# Swapping side chains on a nanobody against a phage head-tail adaptor

A lysine on one of the target's strands sat in the middle of this site, offering a positive charge, a long hydrocarbon stem and a backbone open to hydrogen bonding. The target was a putative SPP1-family phage head-tail adaptor from Sporomusaceae, and the binder was a nanobody (VHH).

Target sequence: MSVAAKNKKIILQEPIKVEDDKGGRAVTGYNSYTVWAEFWKPKVVTADSTGTMLSELTRNIIIWRRSDIRKGWRVLYGSKIFSVEHVYDWEKNETMLVCKEVVR

Starting nanobody: QVQLAETGGGLVQPGGARTLSCAASESLGPHDLWGWYRQAPGKPRELVAEIHGFGIKIYGDSLKGRFTISRDNAANTVNLQMNNLAPEDTALYYCNAYKFKDWGDDVYWGQGTQVTVSS

Modelled complex:
């Protein structure tokens, strides 16, 4: 079947954190990397453990394998921003990013 | 259909500077990606620079901070400022646009403009 499943261009963003003089940590910027990605269909996450409804969509994003991505990174896709929640090795040479769209 | 036209190529002395410009036939959205790529004879095409609508700029590793990408939304152009040029920068430089759509993003390429740095 089709070989070109990774047909969406995304920007991976690694937060740059710097400790301030008051012991807090602040994100001062991002290191950015453009990669090709495959998006799976979004899933609606419904939470009812506390009675709070979640409006965020969970999105699985497949990229070629890399080992540097951690929870807290962001993915930009067009006007959309996703937060990386989980990172897994996937298939032989891929990485799966489990992401939530950042909505306010 | 977006058409891209590069200008600004030519012969440059080592250590010189040059600005490439790319004009698009249609307006690109604020989140669309513009890029410059280059290809030297016998080598694969490589990323030179990309600019995202939020102003994020991404550069190829081999450029050592000598190149700057910028966009001018009013002129519907993207520019590549190249400084301190060396013979290894000799290549055909291509403008690229990536337009986000609901179903099937589009990719557009220019025909390229030659930059030649004499040794």
């Amino acid at each position: 079947m089709s070989v070109a499943a990774k047909n969406k261009k995304i920007i991976l963003q690694e937060p740059i954190k710097v400790e301030d003089d008051k012991g807090g940590r602040a994100v001062t910027g991002y290191n950015s990397y453009t990669v090709w990605a495959e998006f799976w269909k979004p899933k609606v996450v419904t939470a009812d453990s506390t009675g709070t409804m979640l409006s965020e969509l969970t999105r699985n994003i497949i990229i070629w394998r890399r080992s540097d991505i951690r929870k807290g990174w962001r993915v930009l896709y067009g006007s959309k921003i996703f937060s990386v929640e989980h990172v897994y090795d996937w298939e032989k040479n891929e990485t799966m990013l489990v992401c939530k769209e950042v909505v306010r | 259909q977006v058409q891209l036209a590069e200008t600004g190529g030519g012969l440059v002395q080592p250590g010189g500077a040059r600005t490439l410009s790319c004009a698009a036939s249609e307006s690109l959205g604020p989140h669309d990606l513009w890029g410059w790529y280059r290809q030297a004879p016998g080598k694969p095409r490589e990323l030179v620079a990309e600019i995202h609508g939020f102003g994020i700029k991404i550069y190829g590793d081999s450029l050592k901070g000598r190149f700057t990408i910028s966009r001018d939304n009013a002129a519907n152009t993207v520019n590549l400022q190249m400084n301190n040029l060396a013979p290894e920068d000799t290549a055909l430089y291509y403008c690229n646009a990536y337009k986000f759509k609901d179903w099937g993003d589009d990719v557009y390429w220019g025909q390229g403009t030659q930059v030649t740095v004499s040794s």

Structures and outcomes alike were computed rather than measured, with each effect judged by comparing predicted interfaces. Numbering is sequential along each chain and follows no antibody scheme. Each step was made on the best design so far, called the parent.

At the start, that lysine, the target's K9, formed a salt bridge with the binder's E50 and a hydrogen bond with framework residue Y37. The binder's L33 and Y98 also lay against it. Nearby, CDR2 covered the target's I11 and S32 to T34, while CDR1 and CDR3 met the target's Y77 and the loop residues G78 and S79.

## Step 1: H to D at position 31

The binder's H31, in CDR1, rested against the target's G78 and S79. With aspartate in its place, the design ranked higher and became the parent.

D31 kept the same neighbors. The new contacts arose in CDR3, where W103 made a backbone hydrogen bond to the target's K8 and met its F39 and R59. The benefit may have been indirect, since the contacts at position 31 did not explain it.

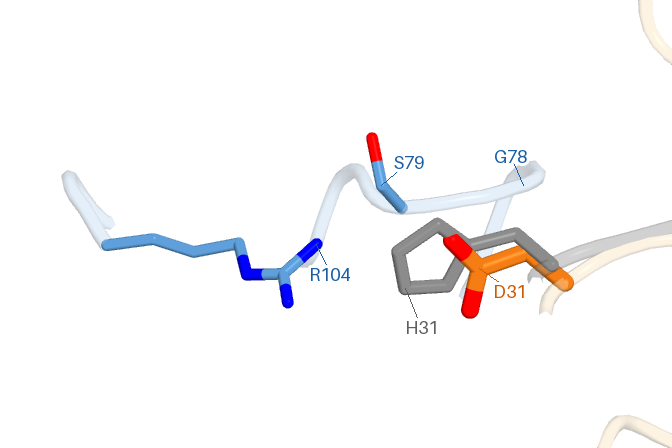
H to D at position 31, with the old side chain in gray, the new one in orange and the target's G78, S79 and R104 in blue. The close-ups each come from a single predicted structure, whose polar contacts are dashed; the description keeps to bonds found in a majority of the models.

## Step 2: L to I at position 33 and W to K at position 103

The binder's L33 touched the target's K9, while W103 lay against the target's K8, F39, R59, Y77 and K80 and made the backbone hydrogen bond to K8. The modelled interface improved, and both swaps were carried forward.

I33 still touched K9, but K103 found no lasting partner. Meanwhile the binder's F54 settled onto the target's L76, S79 and I81, a largely hydrophobic patch suited to a phenyl ring. That gain may have outweighed the lost tryptophan contacts, though neither swap could be credited alone.

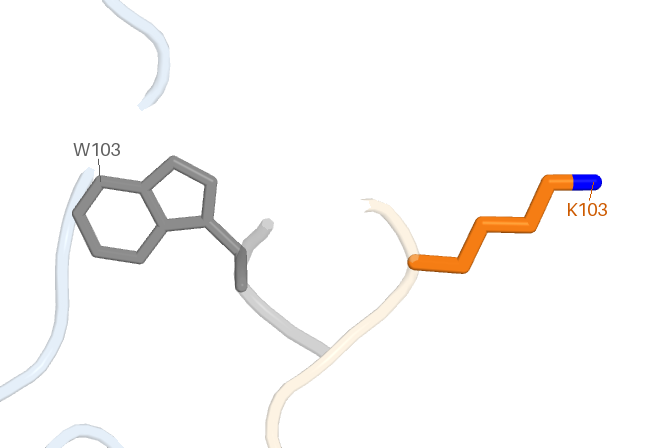
W to K at position 103, with the old binder laid onto the new pose and no target residue close enough to draw.

## Step 3: G to R at position 53

Arginine replaced a CDR2 glycine that had no stable contact with the target. Computed binding went down, so the parent stayed.

R53 reached the target's G78 and S79 and hydrogen-bonded to their backbone, but the binder's neighboring F54 lost its hold on the target's L76, S79 and I81. Polar bonds, which must compete with water, were probably a poor exchange for that hydrophobic packing.

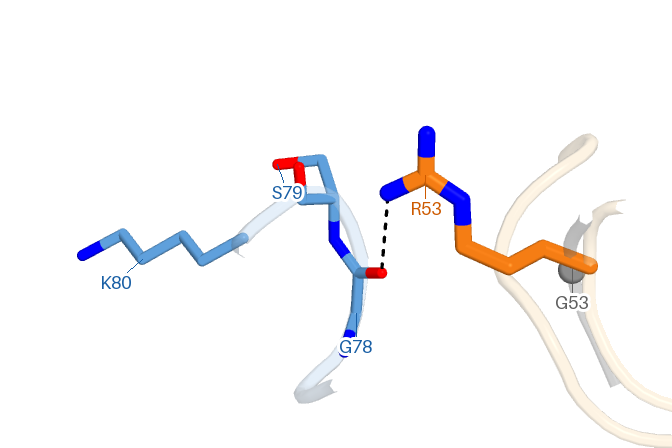
G to R at position 53, beside the target's G78, S79 and K80.

## Step 4: Y to K at position 98

The binder's Y98, in CDR3, hydrogen-bonded to the backbone of the target's K9 and pressed against both K9 and W36. With lysine there, the design was far less likely to bind, by the model, and was dropped.

The variant could not be placed reliably on the target. Plausibly, it suffered both from losing the ring and from bringing a positive charge near the target's K8 and K9.

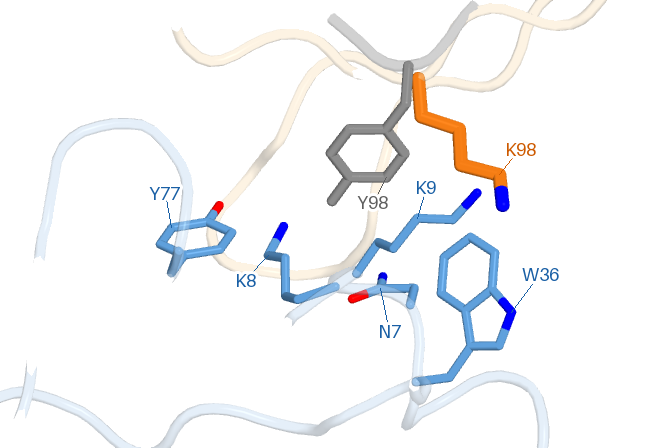
Y to K at position 98, laid onto the earlier design's pose, with the target's N7, K8, K9, W36 and Y77.

## Step 5: Y to M at position 98

Methionine, uncharged and flexible, replaced the same tyrosine beside the target's K9 and W36. This variant ranked far below the parent, which kept Y98.

No dependable binding arrangement emerged. Charge repulsion could not account for this result, which suggested that the position needed tyrosine's flat ring, its hydroxyl or both.

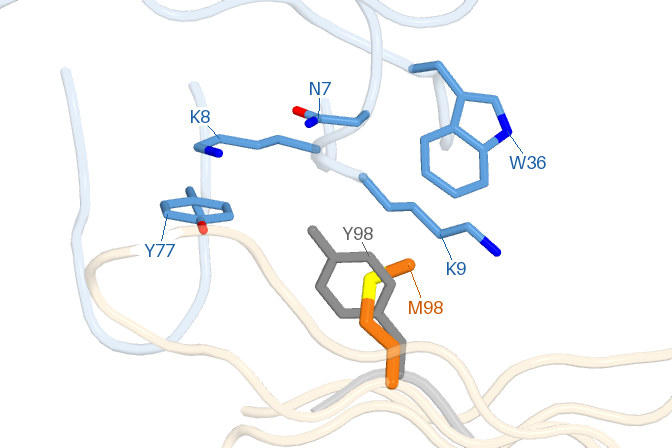
Y to M at position 98, among the target's N7, K8, K9, W36 and Y77.

## Step 6: F to L at position 100

The binder's F100, also in CDR3, lay over the target's Y77 and G78. Leucine sent computed binding sharply down and was not kept.

The model gave no trustworthy placement from which to read contacts. Leucine is hydrophobic too, but its branched shape may have been a poor substitute for a flat ring against a tyrosine and a glycine's exposed backbone.

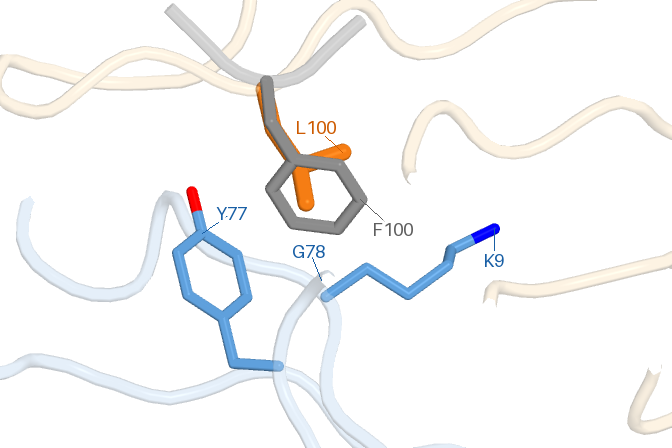
F to L at position 100, near the target's K9, Y77 and G78.

## Step 7: I to K at position 58

In the parent, I58 of CDR2 sat against the target's I11 and T34. The modelled interface deteriorated greatly with lysine, and isoleucine stayed.

The binder's position became uncertain. A likely reason was that the target's I11 and the methyl group of T34 suited a compact nonpolar partner and offered little to a long, charged one.

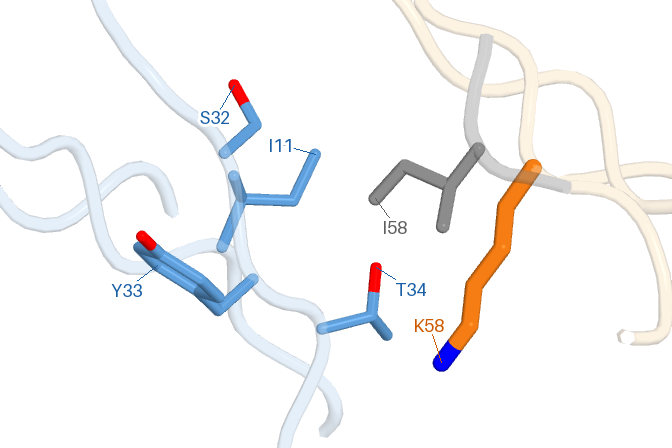
I to K at position 58, facing the target's I11, S32, Y33 and T34.

## Step 8: Y to H at position 98 and V to D at position 107

The binder's Y98 bonded to the target's K9 backbone and leaned on K9 and W36, whereas V107 only grazed W36. Together the swaps ranked far lower, and both were discarded.

H98 still touched K9 and W36 but lacked the hydrogen bond, and D107 remained at the edge of W36. The shorter ring may have been unable to reach the backbone, although a cost from the new aspartate could not be excluded.

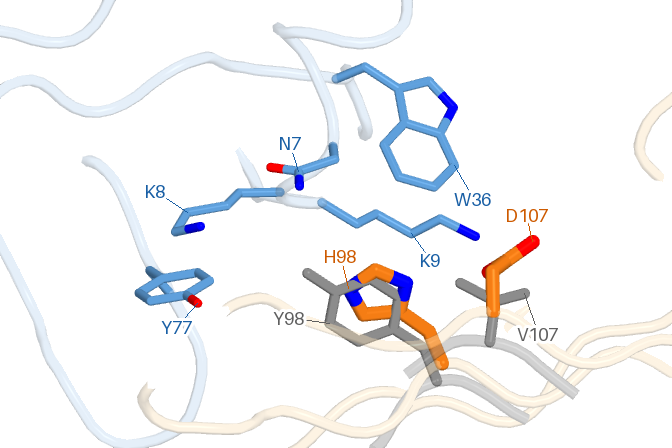
Y to H at position 98 and V to D at position 107, with the target's N7, K8, K9, W36 and Y77.

## Step 9: D to E at position 105

The binder's D105, in CDR3, formed a hydrogen bond with the target's Y77. Lengthening it by one carbon made the design less likely to bind, by the model, and the parent was retained.

E105 kept that bond, lay against the target's K8 and Y77, and added a salt bridge to K8. The binder's Y98 also gained a bond to the target's N7 backbone. These contacts did not explain the decline, though ordering a more flexible side chain may have carried a cost.

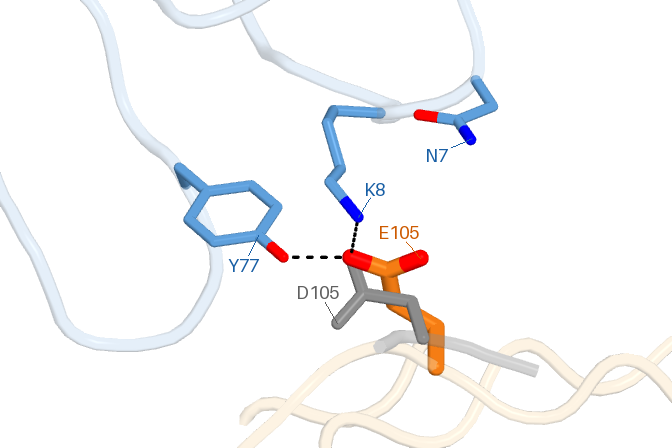
D to E at position 105, alongside the target's N7, K8 and Y77.

## Step 10: Y to W at position 98 and F to S at position 100

This step changed the binder's Y98, which met the target's K9 and W36, and its F100, which covered the target's Y77 and G78. Computed binding fell steeply, and neither swap was kept.

The complex could not be modelled with confidence. Tryptophan may have been too bulky and serine too small, but their effects could not be separated.

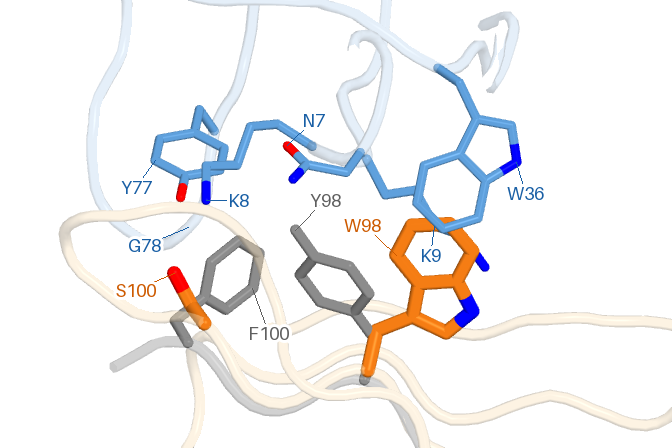
Y to W at position 98 and F to S at position 100, laid onto the earlier design's pose, with target residues including K9, W36, Y77 and G78.

## Step 11: V to Y at position 107

Tyrosine replaced the CDR3 valine that just brushed the target's W36. The design ranked about level with the parent, which stayed in place.

Y107 made fuller contact with W36 and hydrogen-bonded to the target's K9. Because the binder's Y37, E50 and Y98 already engaged that lysine, another partner may have had little to add.

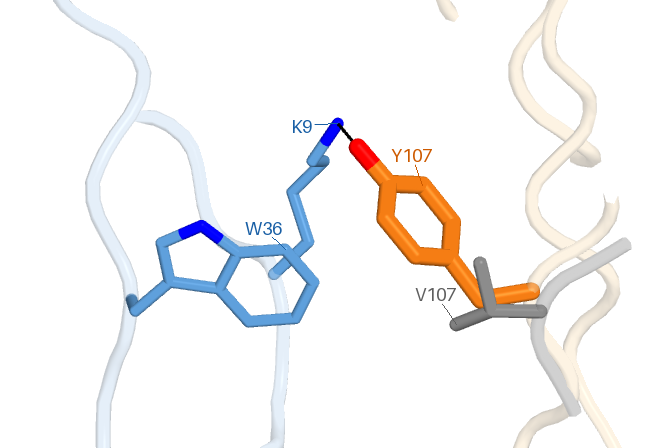
V to Y at position 107, next to the target's K9 and W36.

## Step 12: H to A at position 52

The binder's H52, in CDR2, leaned on the target's I11. When it was trimmed to alanine, the modelled interface improved, and this design became the parent.

A52 hardly reached I11, and the binder's I58 lost its contact with the target's T34, so the contacts offered no explanation. Perhaps removing a bulky polar ring eased crowding beside a hydrophobic residue.

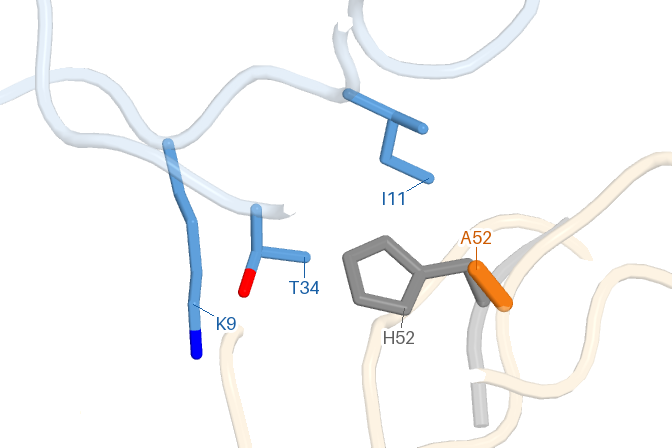
H to A at position 52, with the target's K9, I11 and T34.

## Step 13: I to Y at position 58 and N to E at position 96

The binder's I58 now rested on the target's I11 and S32, while N96 in CDR3 made only glancing contact with the target's K9. The double swap was much less likely to bind, by the model, and was set aside.

No reliable pose was found. As in step 7, losing the fit of isoleucine was a possible cause, but E96 might also have crowded the binder residues around the target's K9.

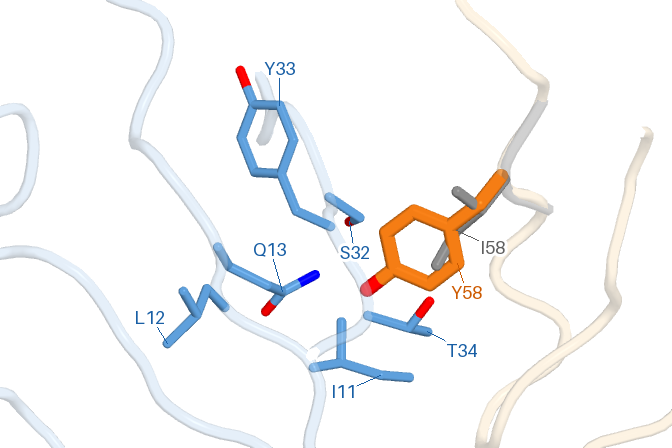
I to Y at position 58, laid onto the earlier design's pose, with the target's I11 to Q13 and S32 to T34.

## Step 14: F to Y at position 100

This swap added a hydroxyl to the binder ring lying on the target's Y77 and G78. Computed binding was essentially unchanged, and the parent kept F100.

Y100 preserved those contacts and bonded to the target's K9 backbone, while the binder's I33 picked up the target's I11. Set beside the leucine result, this suggested that the aromatic ring mattered and the hydroxyl was optional.

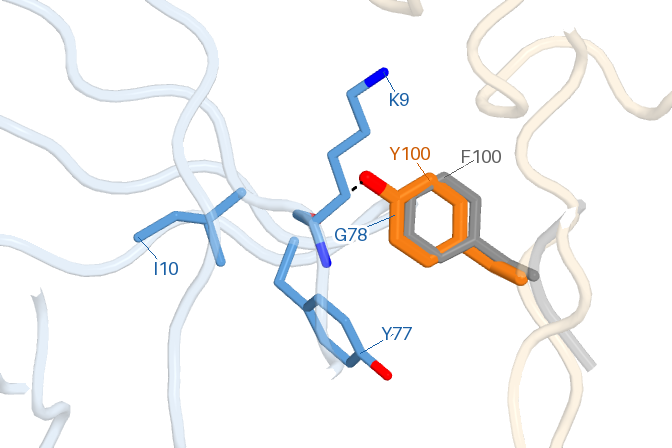
F to Y at position 100, beside the target's K9, I10, Y77 and G78.

## Step 15: Y to K at position 98

The swap from step 4 was repeated on the parent carrying A52. Here the binder's Y98 bonded to the backbone of the target's N7 and K9 and touched its K8, K9 and W36. The variant ranked far lower, and tyrosine stayed.

Again the model could not settle on a placement. The apparent need for tyrosine had persisted through the change in CDR2.

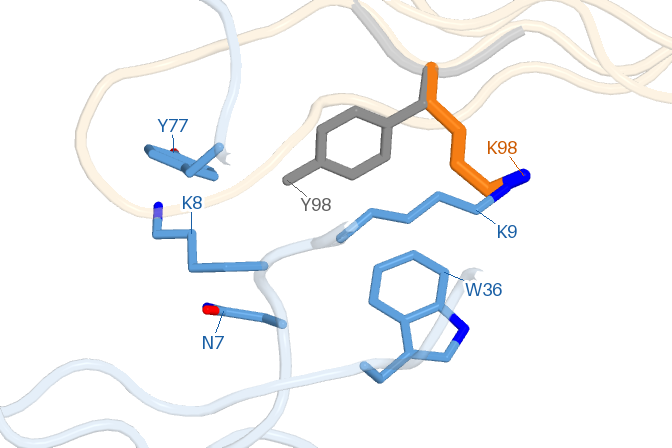
Y to K at position 98, overlaid on the earlier design's pose, near the target's N7, K8, K9, W36 and Y77.

## Step 16: P to S at position 30

The binder's P30, in CDR1, had no regular partner on the target. With serine, the modelled interface neither improved nor deteriorated appreciably, and the swap was not adopted.

S30 likewise made no lasting contact, although the binder's I58 regained the target's T34. Proline's rigidity seemed to matter little here.

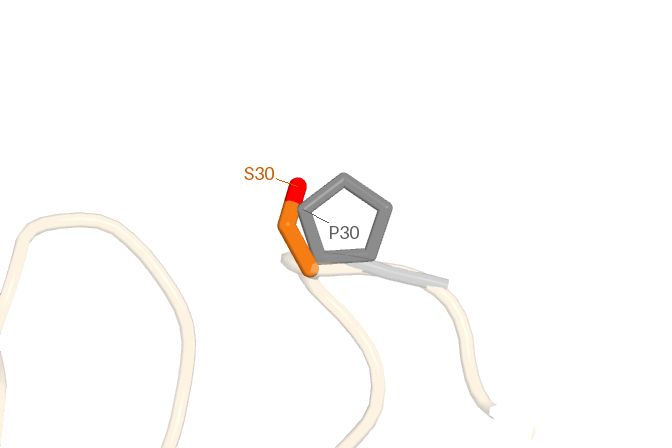
P to S at position 30, with no target residue near enough to draw.

## Step 17: D to N at position 105

Asparagine, similar in size but neutral, replaced the binder aspartate that hydrogen-bonded to the target's Y77. Computed binding dropped a long way, leaving the parent unchanged.

The predicted pose was too uncertain to interpret. A negative charge may have helped both in accepting the tyrosine's hydrogen bond and in complementing nearby target lysines. That would fit the milder loss with glutamate, which kept the charge but altered the reach.

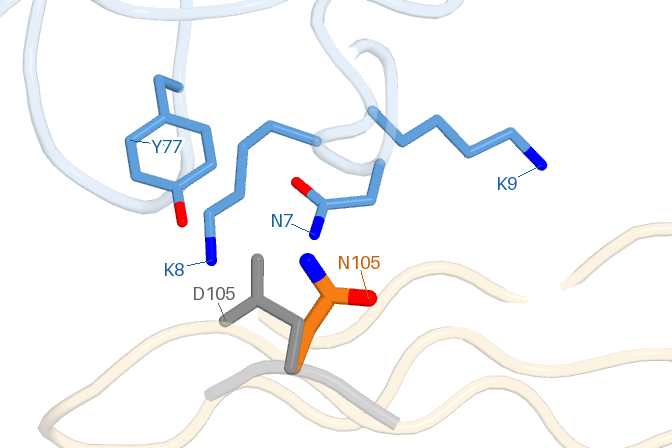
D to N at position 105, laid onto the earlier design's pose, with the target's N7, K8, K9 and Y77.

## The final design

The best design came from step 12. It carried H to D at position 31, L to I at position 33, H to A at position 52 and W to K at position 103. It ranked far higher than the start, and its interface was predicted with moderate confidence.

Final nanobody: QVQLAETGGGLVQPGGARTLSCAASESLGPDDIWGWYRQAPGKPRELVAEIAGFGIKIYGDSLKGRFTISRDNAANTVNLQMNNLAPEDTALYYCNAYKFKDKGDDVYWGQGTQVTVSS

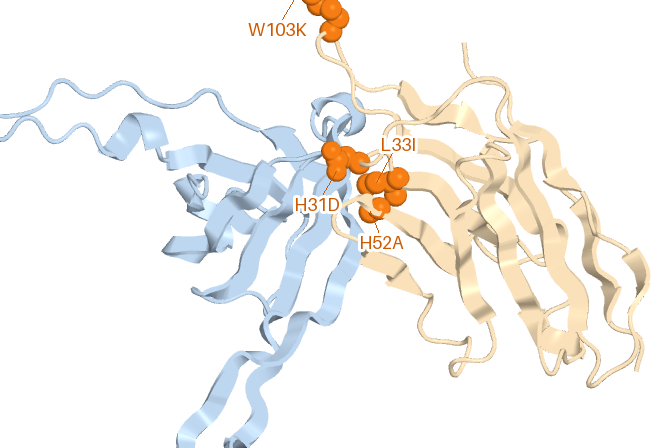
The whole final complex, with the target in pale blue, the binder in pale orange and the side chains that differ from the start as orange spheres.

## What this target wants from a binder

The predictions favored a binder that surrounded the target's K9, with acidic E50, hydrogen-bonding Y37 and aliphatic I33, although positions 37 and 50 were never varied. They favored tyrosine at binder position 98, to lie against the target's K9 and W36 while bonding to the strand backbone. By the target's Y77, they preferred an aromatic ring, F or Y, at position 100 and a short acid at position 105.

In CDR2, the preferred design placed nonpolar I58 on the target's I11 and F54 on its L76 and I81, with a small alanine at position 52. In CDR1, aspartate was favored over histidine at position 31.

The predictions argued against lysine at binder position 58 or 98, nonaromatic replacements at 98 or 100, arginine at 53, and a longer or neutral side chain at 105. Extra contacts alone were a poor guide, since new polar bonds from positions 53, 100, 105 and 107 all failed to raise computed binding.